# Designing a minibinder against a Terriglobia transcriptional repressor

The target is a transcriptional repressor from a Terriglobia bacterium, or possibly one domain of it.

Target sequence: MRLTHEQFRELTAKHGLAVTHQRQVVYEAVIASHGHHSPEDIYSAVRRRIPSISLATVYNNLRLFIECGLLREVTPHSPTLRVDGNLEPHHHLVCSRCKSVQDIEGEFIDFNLLSRQLPDGFDLTEPLIEVFGLCRRCRAKT

Starting binder: GSYFFVIRFPLRGGYLYVFVLIEGGRIDLWLFASEPEPEFNFSTEEEFERERRAMEARSDPEATRRLREAQNSPLVRLLEELAEKILRIIQ

Computed backbone of the complex, before any changes:
């Protein structure tokens, strides 16, 4: 979902984040297309409008947006940051060889039923899964 | 051949990891609860097994024991159904 300038201002203000042209351009670059974006991808798109921007500045803004809930981090804790403008919980396949990330769709499991089968102290926090395995391309090479 | 993958579920304080090996129609499952792993690197069954053993070594032994004891018929059946759905996507 793409936000208008006023919607972006409202959401950032709600989270105590100052609205700047730079932050708006970075955010717009993420939501301009569907997918999982690296800071390098976003940097390449943003620098056409803000030639002086650094990769570090792009990275820091993406981290701020994740903290504020304006973006979702794909595969948290990965050494390579990936961001998504789709805030709905959704499932991913991460290739265990090439590290490509793809959305996977389906009714995989009843999360409430799973939660009831797990021992006390193993509390599920989101209704999503991440799968790590070979993508079709990398599997074909084996 | 064999198919192998890891399924990760967000938990409070970390993740539930389910290692899956499918070979000859048989599904083997190993469950761990651990702090976040930054990435998994495997292309072969041997590399997958190395990742599995590394996860076991870093996981809390008591949590691992409790998860193993919880692998009763309903939990195992639920996870096997999940594994089969994932298999259909990655083949």
């Amino acid at each position: 979902m793409r936000l208008t300038h006023e919607q972006f201002r409202e959401l950032t203000a709600k989270h105590g984040l100052a609205v700047t042209h730079q932050r708006q351009v970075v955010y717009e670059a993420v939501i301009a297309s569907h997918g999982h974006h690296s800071p390098e991808d976003i940097y390449s798109a943003v620098r056409r409008r803000i030639p002086s921007i650094s990769l570090a500045t792009v990275y820091n803004n993406l981290r701020l947006f994740i903290e504020c809930g304006l973006l979702r981090e794909v595969t948290p804790h990965s050494p390579t940051l990936r961001v998504d403008g789709n805030l709905e919980p959704h499932h991913h396949l991460v290739c265990s060889r090439c590290k490509s990330v793809q959305d996977i769709e389906g009714e995989f499991i009843d999360f409430n039923l799973l939660s009831r089968q797990l021992p006390d102290g193993f509390d599920l926090t989101e209704p999503l899964i991440e799968v790590f395995g070979l993508c079709r391309r990398c599997r074909a090479k084996t | 051949g064999s198919y192998f993958f890891v399924i990760r579920f967000p938990l409070r304080g970390g993740y539930l990891y389910v290692f899956v090996l499918i070979e000859g129609g048989r599904i083997d499952l190993w469950l761990f609860a651990s702090e976040p792993e930054p990435e998994f690197n495997f292309s072969t069954e041997e590399e997958f097994e190395r990742e599995r053993r590394a996860m076991e070594a870093r996981s809390d032994p008591e949590a691992t024991r409790r998860l193993r004891e919880a692998q009763n018929s309903p939990l195992v059946r639920l996870l096997e159904e999940l594994a089969e759905k994932i298999l259909r996507i990655i083949q």

None of these binders has been made or assayed, so every structure and outcome is a computed prediction.

Round 1. The starting binder receives E51A/P74E/I90L. Its Glu51 has no steady contact, Pro74 grazes target Gln117, and Ile90, in the third helix, rests on target Leu93. Predicted affinity is essentially unchanged, so the starting design remains the current lead. Glu74 and binder Asn72 now engage Gln117, without evident benefit. Leu90 keeps the Leu93 contact, as one might expect from an isomer of isoleucine.

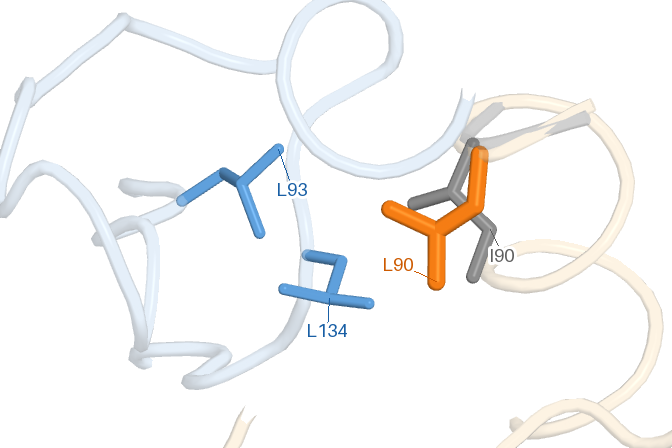
I90L near target Leu93 and Leu134, with the old side chain gray, the new one orange and target residues blue. Dashes in these pictures mark polar contacts in a single prediction; the text follows the consensus of the predictions, so the two can differ.

Round 2. The mutations are E37R/L82A/I90L. Binder Glu37 lies in a loop with no regular partner, Leu82 in the third helix covers target Phe108 and Ile109, and Ile90 meets target Leu93. The variant draws level in the prediction and is not kept. Arg37 finds no partner, and Leu90 holds its contact. Ala82 reaches only Ile109, but binder Ile86 now meets target Ile129, which may compensate.

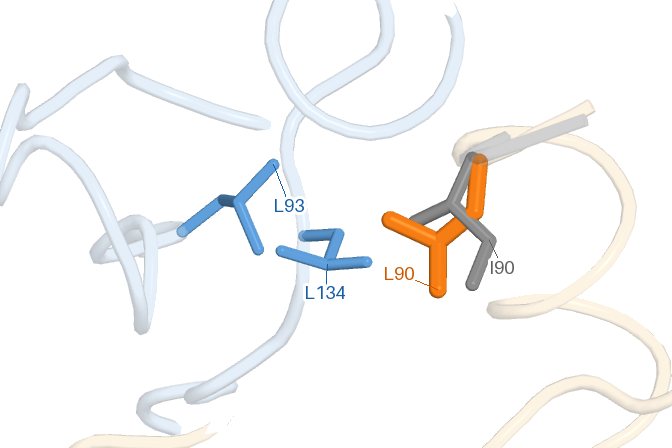
I90L beside target Leu93 and Leu134.

Round 3. I7T/L78T/Q91I replaces Ile7, a first-strand residue against target Ile129; Leu78, a third-helix residue against target Ile109, Leu113 and Leu114; and the terminal Gln91, whose backbone hydrogen-bonds to target Arg136. The modelled interaction is about as strong as before, and the lead stays. Thr7 and Ile91 preserve the old contacts. Thr78 gives up its hydrophobic packing for a hydrogen bond to target Gln117, possibly an even trade.

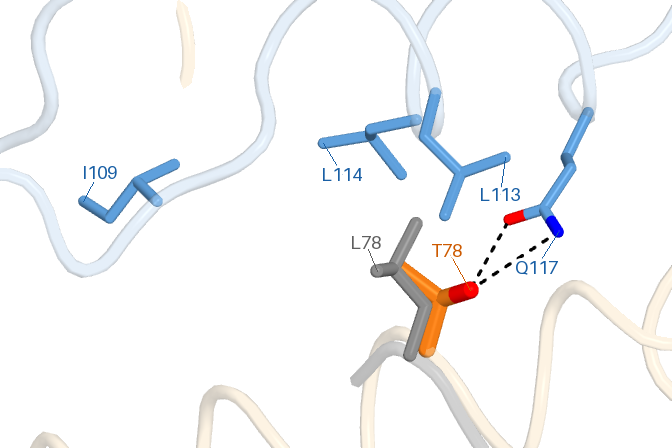
L78T among target Ile109, Leu113, Leu114 and Gln117.

Round 4. Next comes Y3F/R12Q/A63Y. Binder Tyr3 lies against target Arg139, and Ala63 against target Phe122. Arg12, just past the first strand, forms both a backbone hydrogen bond and a salt bridge with target Asp123. In silico the variant performs like the current lead, which stands. Phe3 and Tyr63 keep their partners, while Gln12 retains only the backbone bond, suggesting that the salt bridge is dispensable.

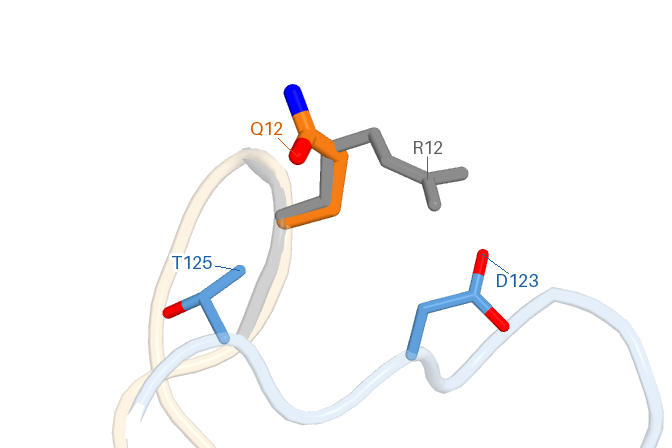
R12Q next to target Asp123 and Thr125.

Round 5. In F5I/E39Y/S43I, the first-strand Phe5 starts out on target Val131, the loop residue Glu39 on target Pro79 and Lys99, and Ser43 at the fringe of target Arg97, Leu134 and Thr142. Predicted affinity holds steady, and nothing is carried forward. Ile5 and Tyr39 keep the same partners, and Ile43 settles against Arg97. Covering Val131 apparently does not require an aromatic ring.

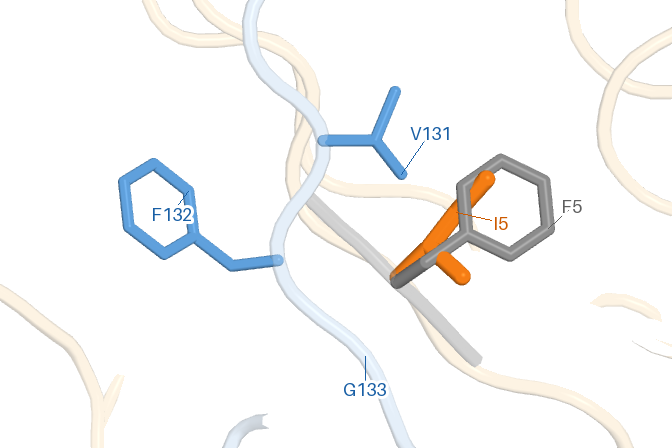
F5I alongside target Val131, Phe132 and Gly133.

Round 6. The binder now takes R8N/F40V/A70V. Its Arg8 pairs backbones and forms a salt bridge with target Glu130, lies on Phe132, and hydrogen-bonds to the Pro76 backbone. Binder Phe40 also lies on Phe132 and bonds through its backbone to target Lys99, while Ala70 touches target Pro119. By the model, binding is about equally likely, so the lead is retained. Asn8 keeps the backbone pairing and Phe132 contact, Val40 keeps its predecessor's contacts, and Val70 only brushes the target. Strand pairing may matter more here than arginine's charge.

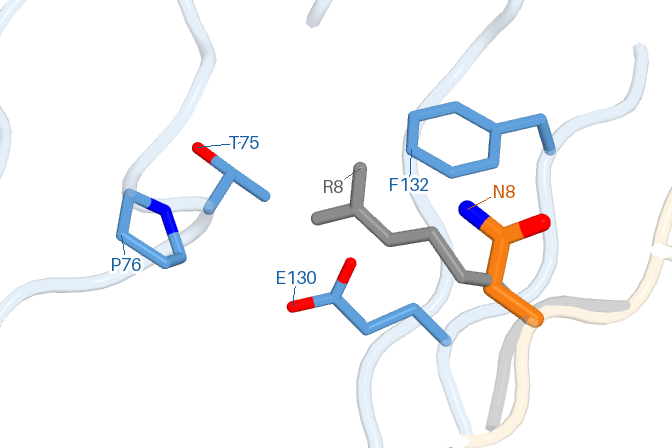
R8N with target Thr75, Pro76, Glu130 and Phe132.

Round 7. P10M/F40Y/L79V changes Pro10, which bonds through its backbone to target Thr125 and sits on Leu128; Phe40, the partner of target Lys99 and Phe132; and Leu79, which skims target Ile109 and Leu114. The variant comes out even in the prediction and is set aside. Met10 keeps the Thr125 bonding but shifts its packing to target Glu126. Tyr40 behaves like phenylalanine, and Val79 loses a contact that was marginal anyway.

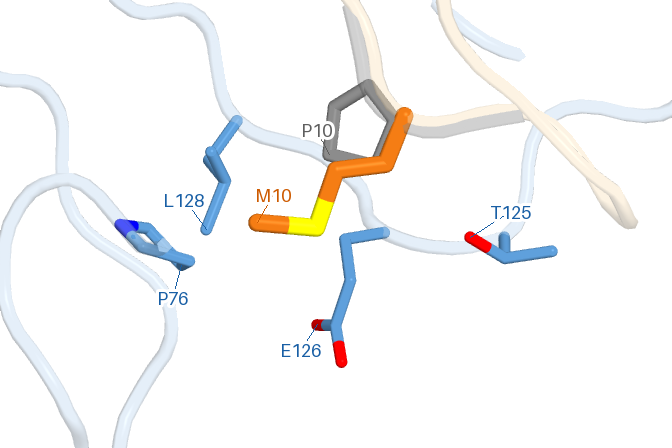
P10M near target Pro76, Thr125, Glu126 and Leu128.

Round 8. This round tries F5M/N41T/L67K. Binder Phe5 covers target Val131, Asn41 hydrogen-bonds to target Lys99, and Leu67 in the second helix lies against target Pro119 and Phe122. The modelled interaction gets neither stronger nor weaker, leaving the lead in place. Met5 and Thr41 take over the old roles. Lys67 has no steady contact, and binder Ala63 and Arg66 also leave Phe122. Fresh packing elsewhere, such as binder Leu75 on target Leu118, may offset this.

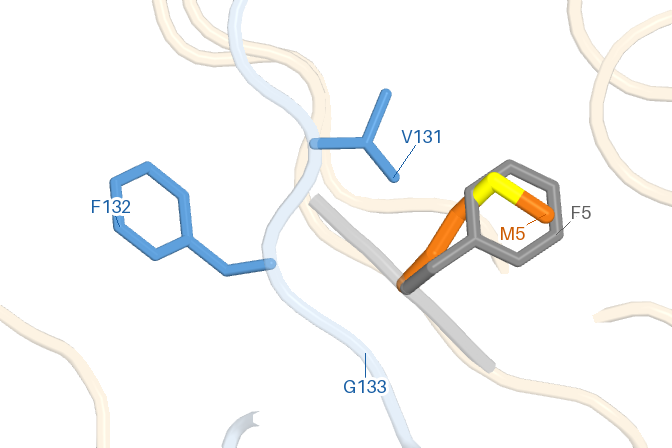
F5M alongside target Val131, Phe132 and Gly133.

Round 9. I7V/R12Q/S43D alters Ile7 on target Ile129, Arg12 at target Asp123, and Ser43, which lightly touches target Arg97, Leu134 and Thr142. Predicted affinity shows no clear change, and the starting design still leads. Val7 stays on Ile129. Gln12 again loses the salt bridge, while Asp43 forms one with Arg97. Ion pairs near solvent often add little, because water already stabilizes the separate charges.

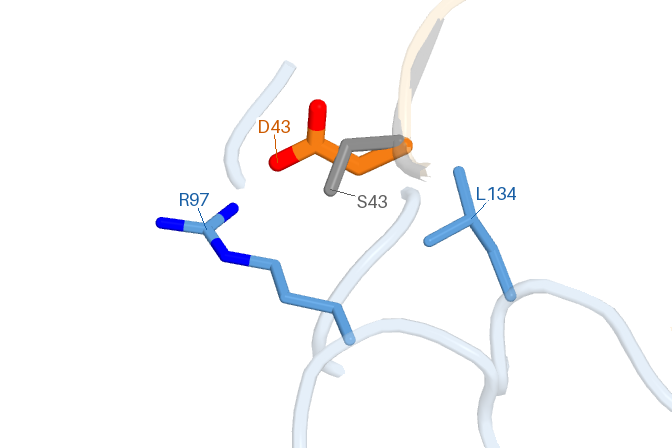
S43D beside target Arg97 and Leu134.

Round 10. The mutations are P36E/E37R/P74E. In the binder's loop, Pro36 rests on target His77 and Glu37 has no lasting contact; Pro74 grazes target Gln117. This variant comes out ahead in the prediction and becomes the current lead. Glu36 makes no steady contact, but Arg37 takes over His77 and forms a salt bridge with target Glu130. Glu74 still only grazes Gln117. Arg37 found no partner in round 2, so removing the rigid neighboring proline may let it reach the target, although no variant isolates that effect.

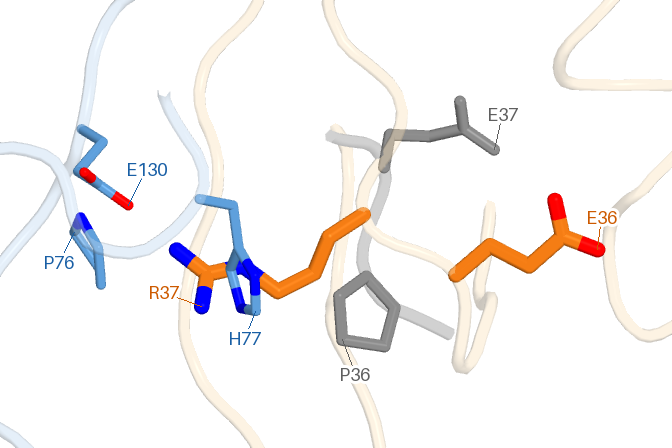
E37R and P36E near target Pro76, His77 and Glu130.

Round 11. The new lead receives F4G/L67S/L78R. Its Phe4 brushes target Gly133, Leu67 lies on target Pro119 and Phe122, and Leu78 now rests on target Leu113. Predicted affinity falls, and the mutations are dropped. Gly4 remains marginal, Ser67 keeps only Phe122, and Arg78 stays on Leu113. Glycine may destabilize the first strand, or arginine's charge may suit the hydrophobic patch poorly. Reduced packing at 67 is a less convincing explanation, given round 8.

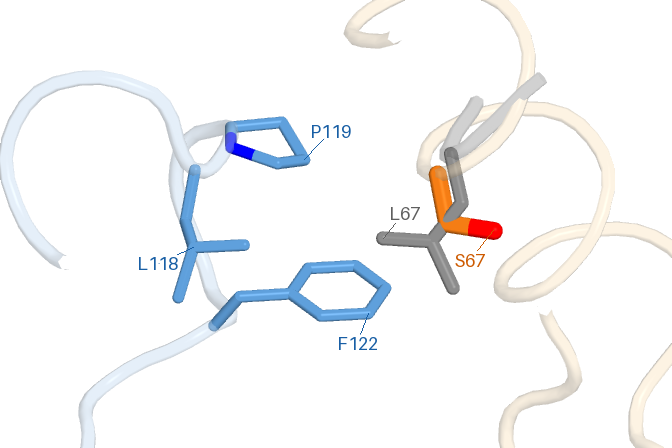
L67S facing target Leu118, Pro119 and Phe122.

Round 12. S2T/L67Y/N72D replaces Ser2 and Asn72, which lightly touch target Arg139 and Gln117 respectively, and Leu67 on target Pro119 and Phe122. The variant underperforms in silico, so the round 10 design keeps the lead. Thr2 gains a backbone bond to Arg139, Asp72 stays peripheral, and Tyr67 adds target Leu118. Meanwhile, binder Leu16 loses Leu118 and Ala33 loses Phe122. The bulky ring may crowd its neighbors, but the contacts do not settle the cause.

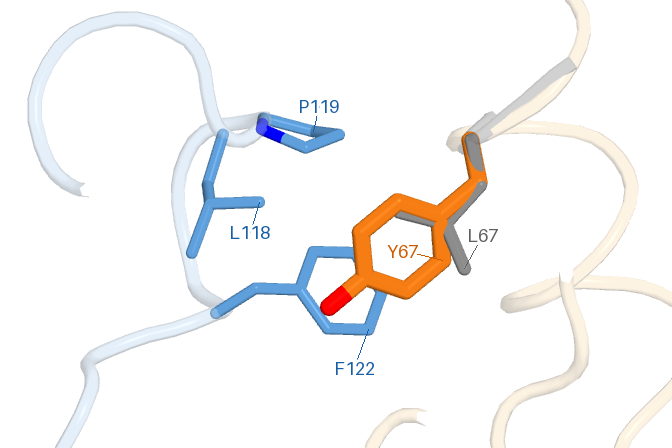
L67Y facing target Leu118, Pro119 and Phe122.

Round 13. Here the mutations are P10M/L82A/I90L. Binder Pro10 pairs its backbone with target Thr125, Leu82 covers target Phe108 and Ile109, and Ile90 meets target Leu93. The modelled interaction gets stronger, and this becomes the current lead. Met10 extends the backbone bonding to Thr125 and lies along target Glu126 and Glu130. Ala82 keeps Ile109, Leu90 keeps Leu93, and binder Ile86 gains target Ile129. Methionine supplies the backbone NH that proline lacks, and alanine may let the helix settle closer. Yet these mutations brought no gain in rounds 2 and 7, so the benefit seems to depend on their combination or on the round 10 changes.

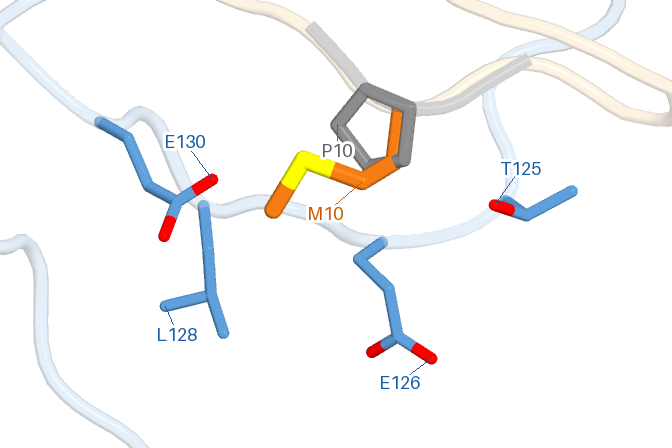
P10M with target Thr125, Glu126, Leu128 and Glu130.

Round 14. F40W/N41F/A70R changes Phe40, which lies on target Phe132 and bonds through its backbone to Lys99; Asn41, also hydrogen-bonded to target Lys99; and Ala70 on target Pro119. By the model, the variant is no more or less likely to bind, and it is not adopted. Trp40 and Arg70 preserve the contacts, while Phe41 trades the hydrogen bond for packing on Lys99. The loop seems to have room for larger rings without profiting from them.

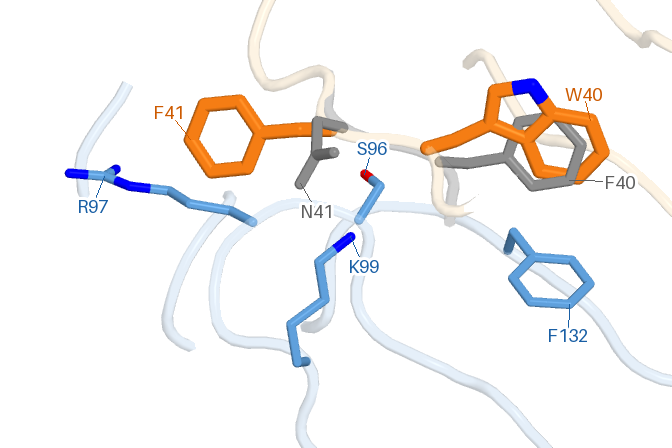
F40W and N41F near target Ser96, Arg97, Lys99 and Phe132.

Round 15. The binder takes R12E/L67V/L78I. Its Arg12 engages target Asp123 and Thr125, Leu67 now touches only target Phe122, and Leu78 covers target Ile109 and Leu113. The prediction is a near tie, and the lead is unchanged. Glu12 keeps the backbone bond to Asp123 despite the reversed charge, further evidence that the main chain matters most there. Val67 holds Phe122, and Ile78 covers target Leu113 and Leu114, conserving the hydrophobic character.

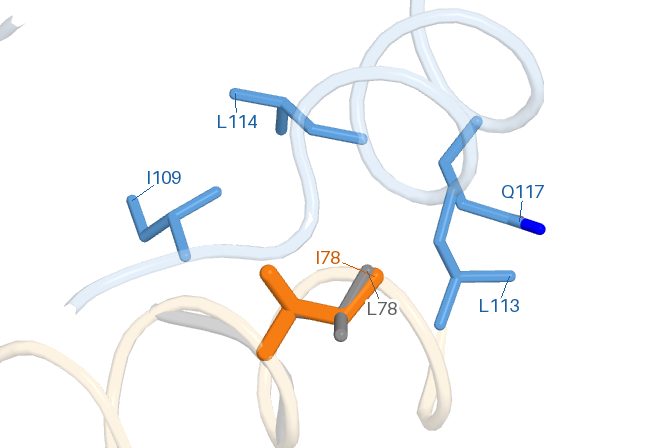
L78I among target Ile109, Leu113, Leu114 and Gln117.

Round 16. In E39R/F40K/E74D, binder Glu39 starts against target Lys99, Phe40 engages target Lys99 and Phe132, and Glu74 now rests on target Gln117. The variant comes out behind in the prediction and is discarded. Arg39 and Lys40 have no steady contacts, and the shorter Asp74 hardly reaches Gln117. Positive charges near Lys99 probably push the loop away, whereas the uncharged replacements tried earlier at 39 and 40 all held on.

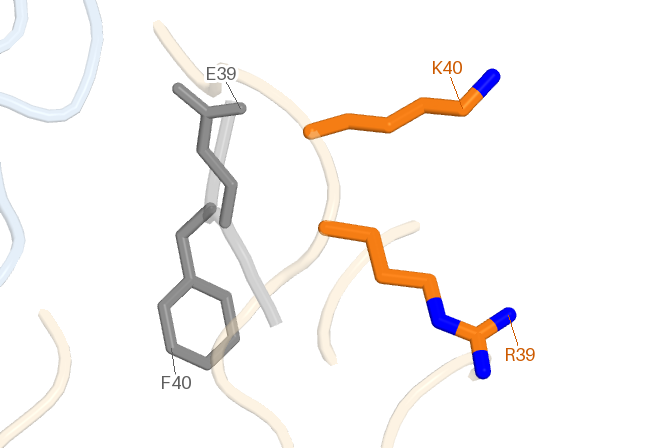
F40K and E39R, with the old binder laid onto the new pose and no target residue close enough to draw.

The best design is the round 13 lead, carrying P10M/P36E/E37R/P74E/L82A/I90L. It comes out far ahead of the starting binder in the prediction, and its interface is modelled with confidence. Arg37 still rests on target His77, though its salt bridge to Glu130 does not persist.

Final binder: GSYFFVIRFMLRGGYLYVFVLIEGGRIDLWLFASEERPEFNFSTEEEFERERRAMEARSDPEATRRLREAQNSELVRLLEEAAEKILRILQ

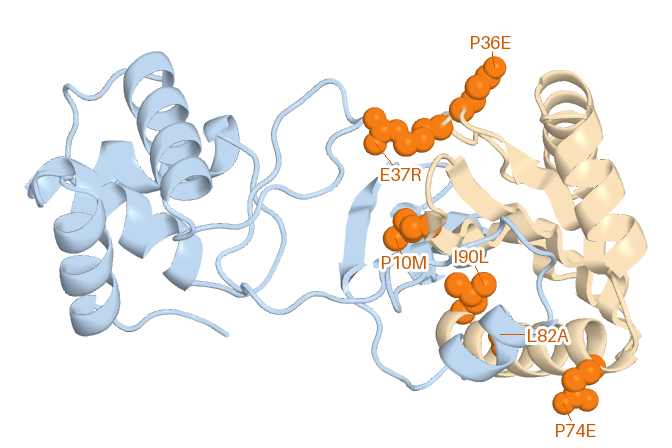
The final complex, with the target pale blue, the binder pale orange and side chains that differ from the start as orange spheres.

For this target, the predictions favor a binder strand that pairs with the target's backbone, using binder positions 6, 8, 10 and 12 against Phe132, Glu130, Thr125 and Asp123. The salt bridges at 8 and 12 appear optional. Between these positions, the best design places hydrophobic side chains: binder Phe5 on target Val131, Ile7 on Ile129, Leu11 on Phe122 and Leu124, and Phe9 among Ile109, Phe111 and Leu114. Position 5 also accepts isoleucine or methionine, and 7 accepts valine or threonine.

The binder's third helix extends this mostly nonpolar surface, with Leu78, Ala82, Ile86, Ile89 and Leu90 covering target Leu113, Ile109, Val131, Phe108 and Leu93. Leucine or valine at binder position 67 suits target Phe122. In the loop, the predictions favor a hydrophobic or aromatic residue at 40 against target Phe132, with backbone bonds from 40 and 42 to target Lys99 and Ser96. The predicted gains came in sets: Glu36 and Arg37 with Glu74, then Met10 with Ala82 and Leu90.

The predictions argue most clearly against positive charges at binder positions 39 and 40 together, beside target Lys99. Glycine at 4, serine or tyrosine at 67, and arginine at 78 also warrant caution, although each appeared only alongside other mutations.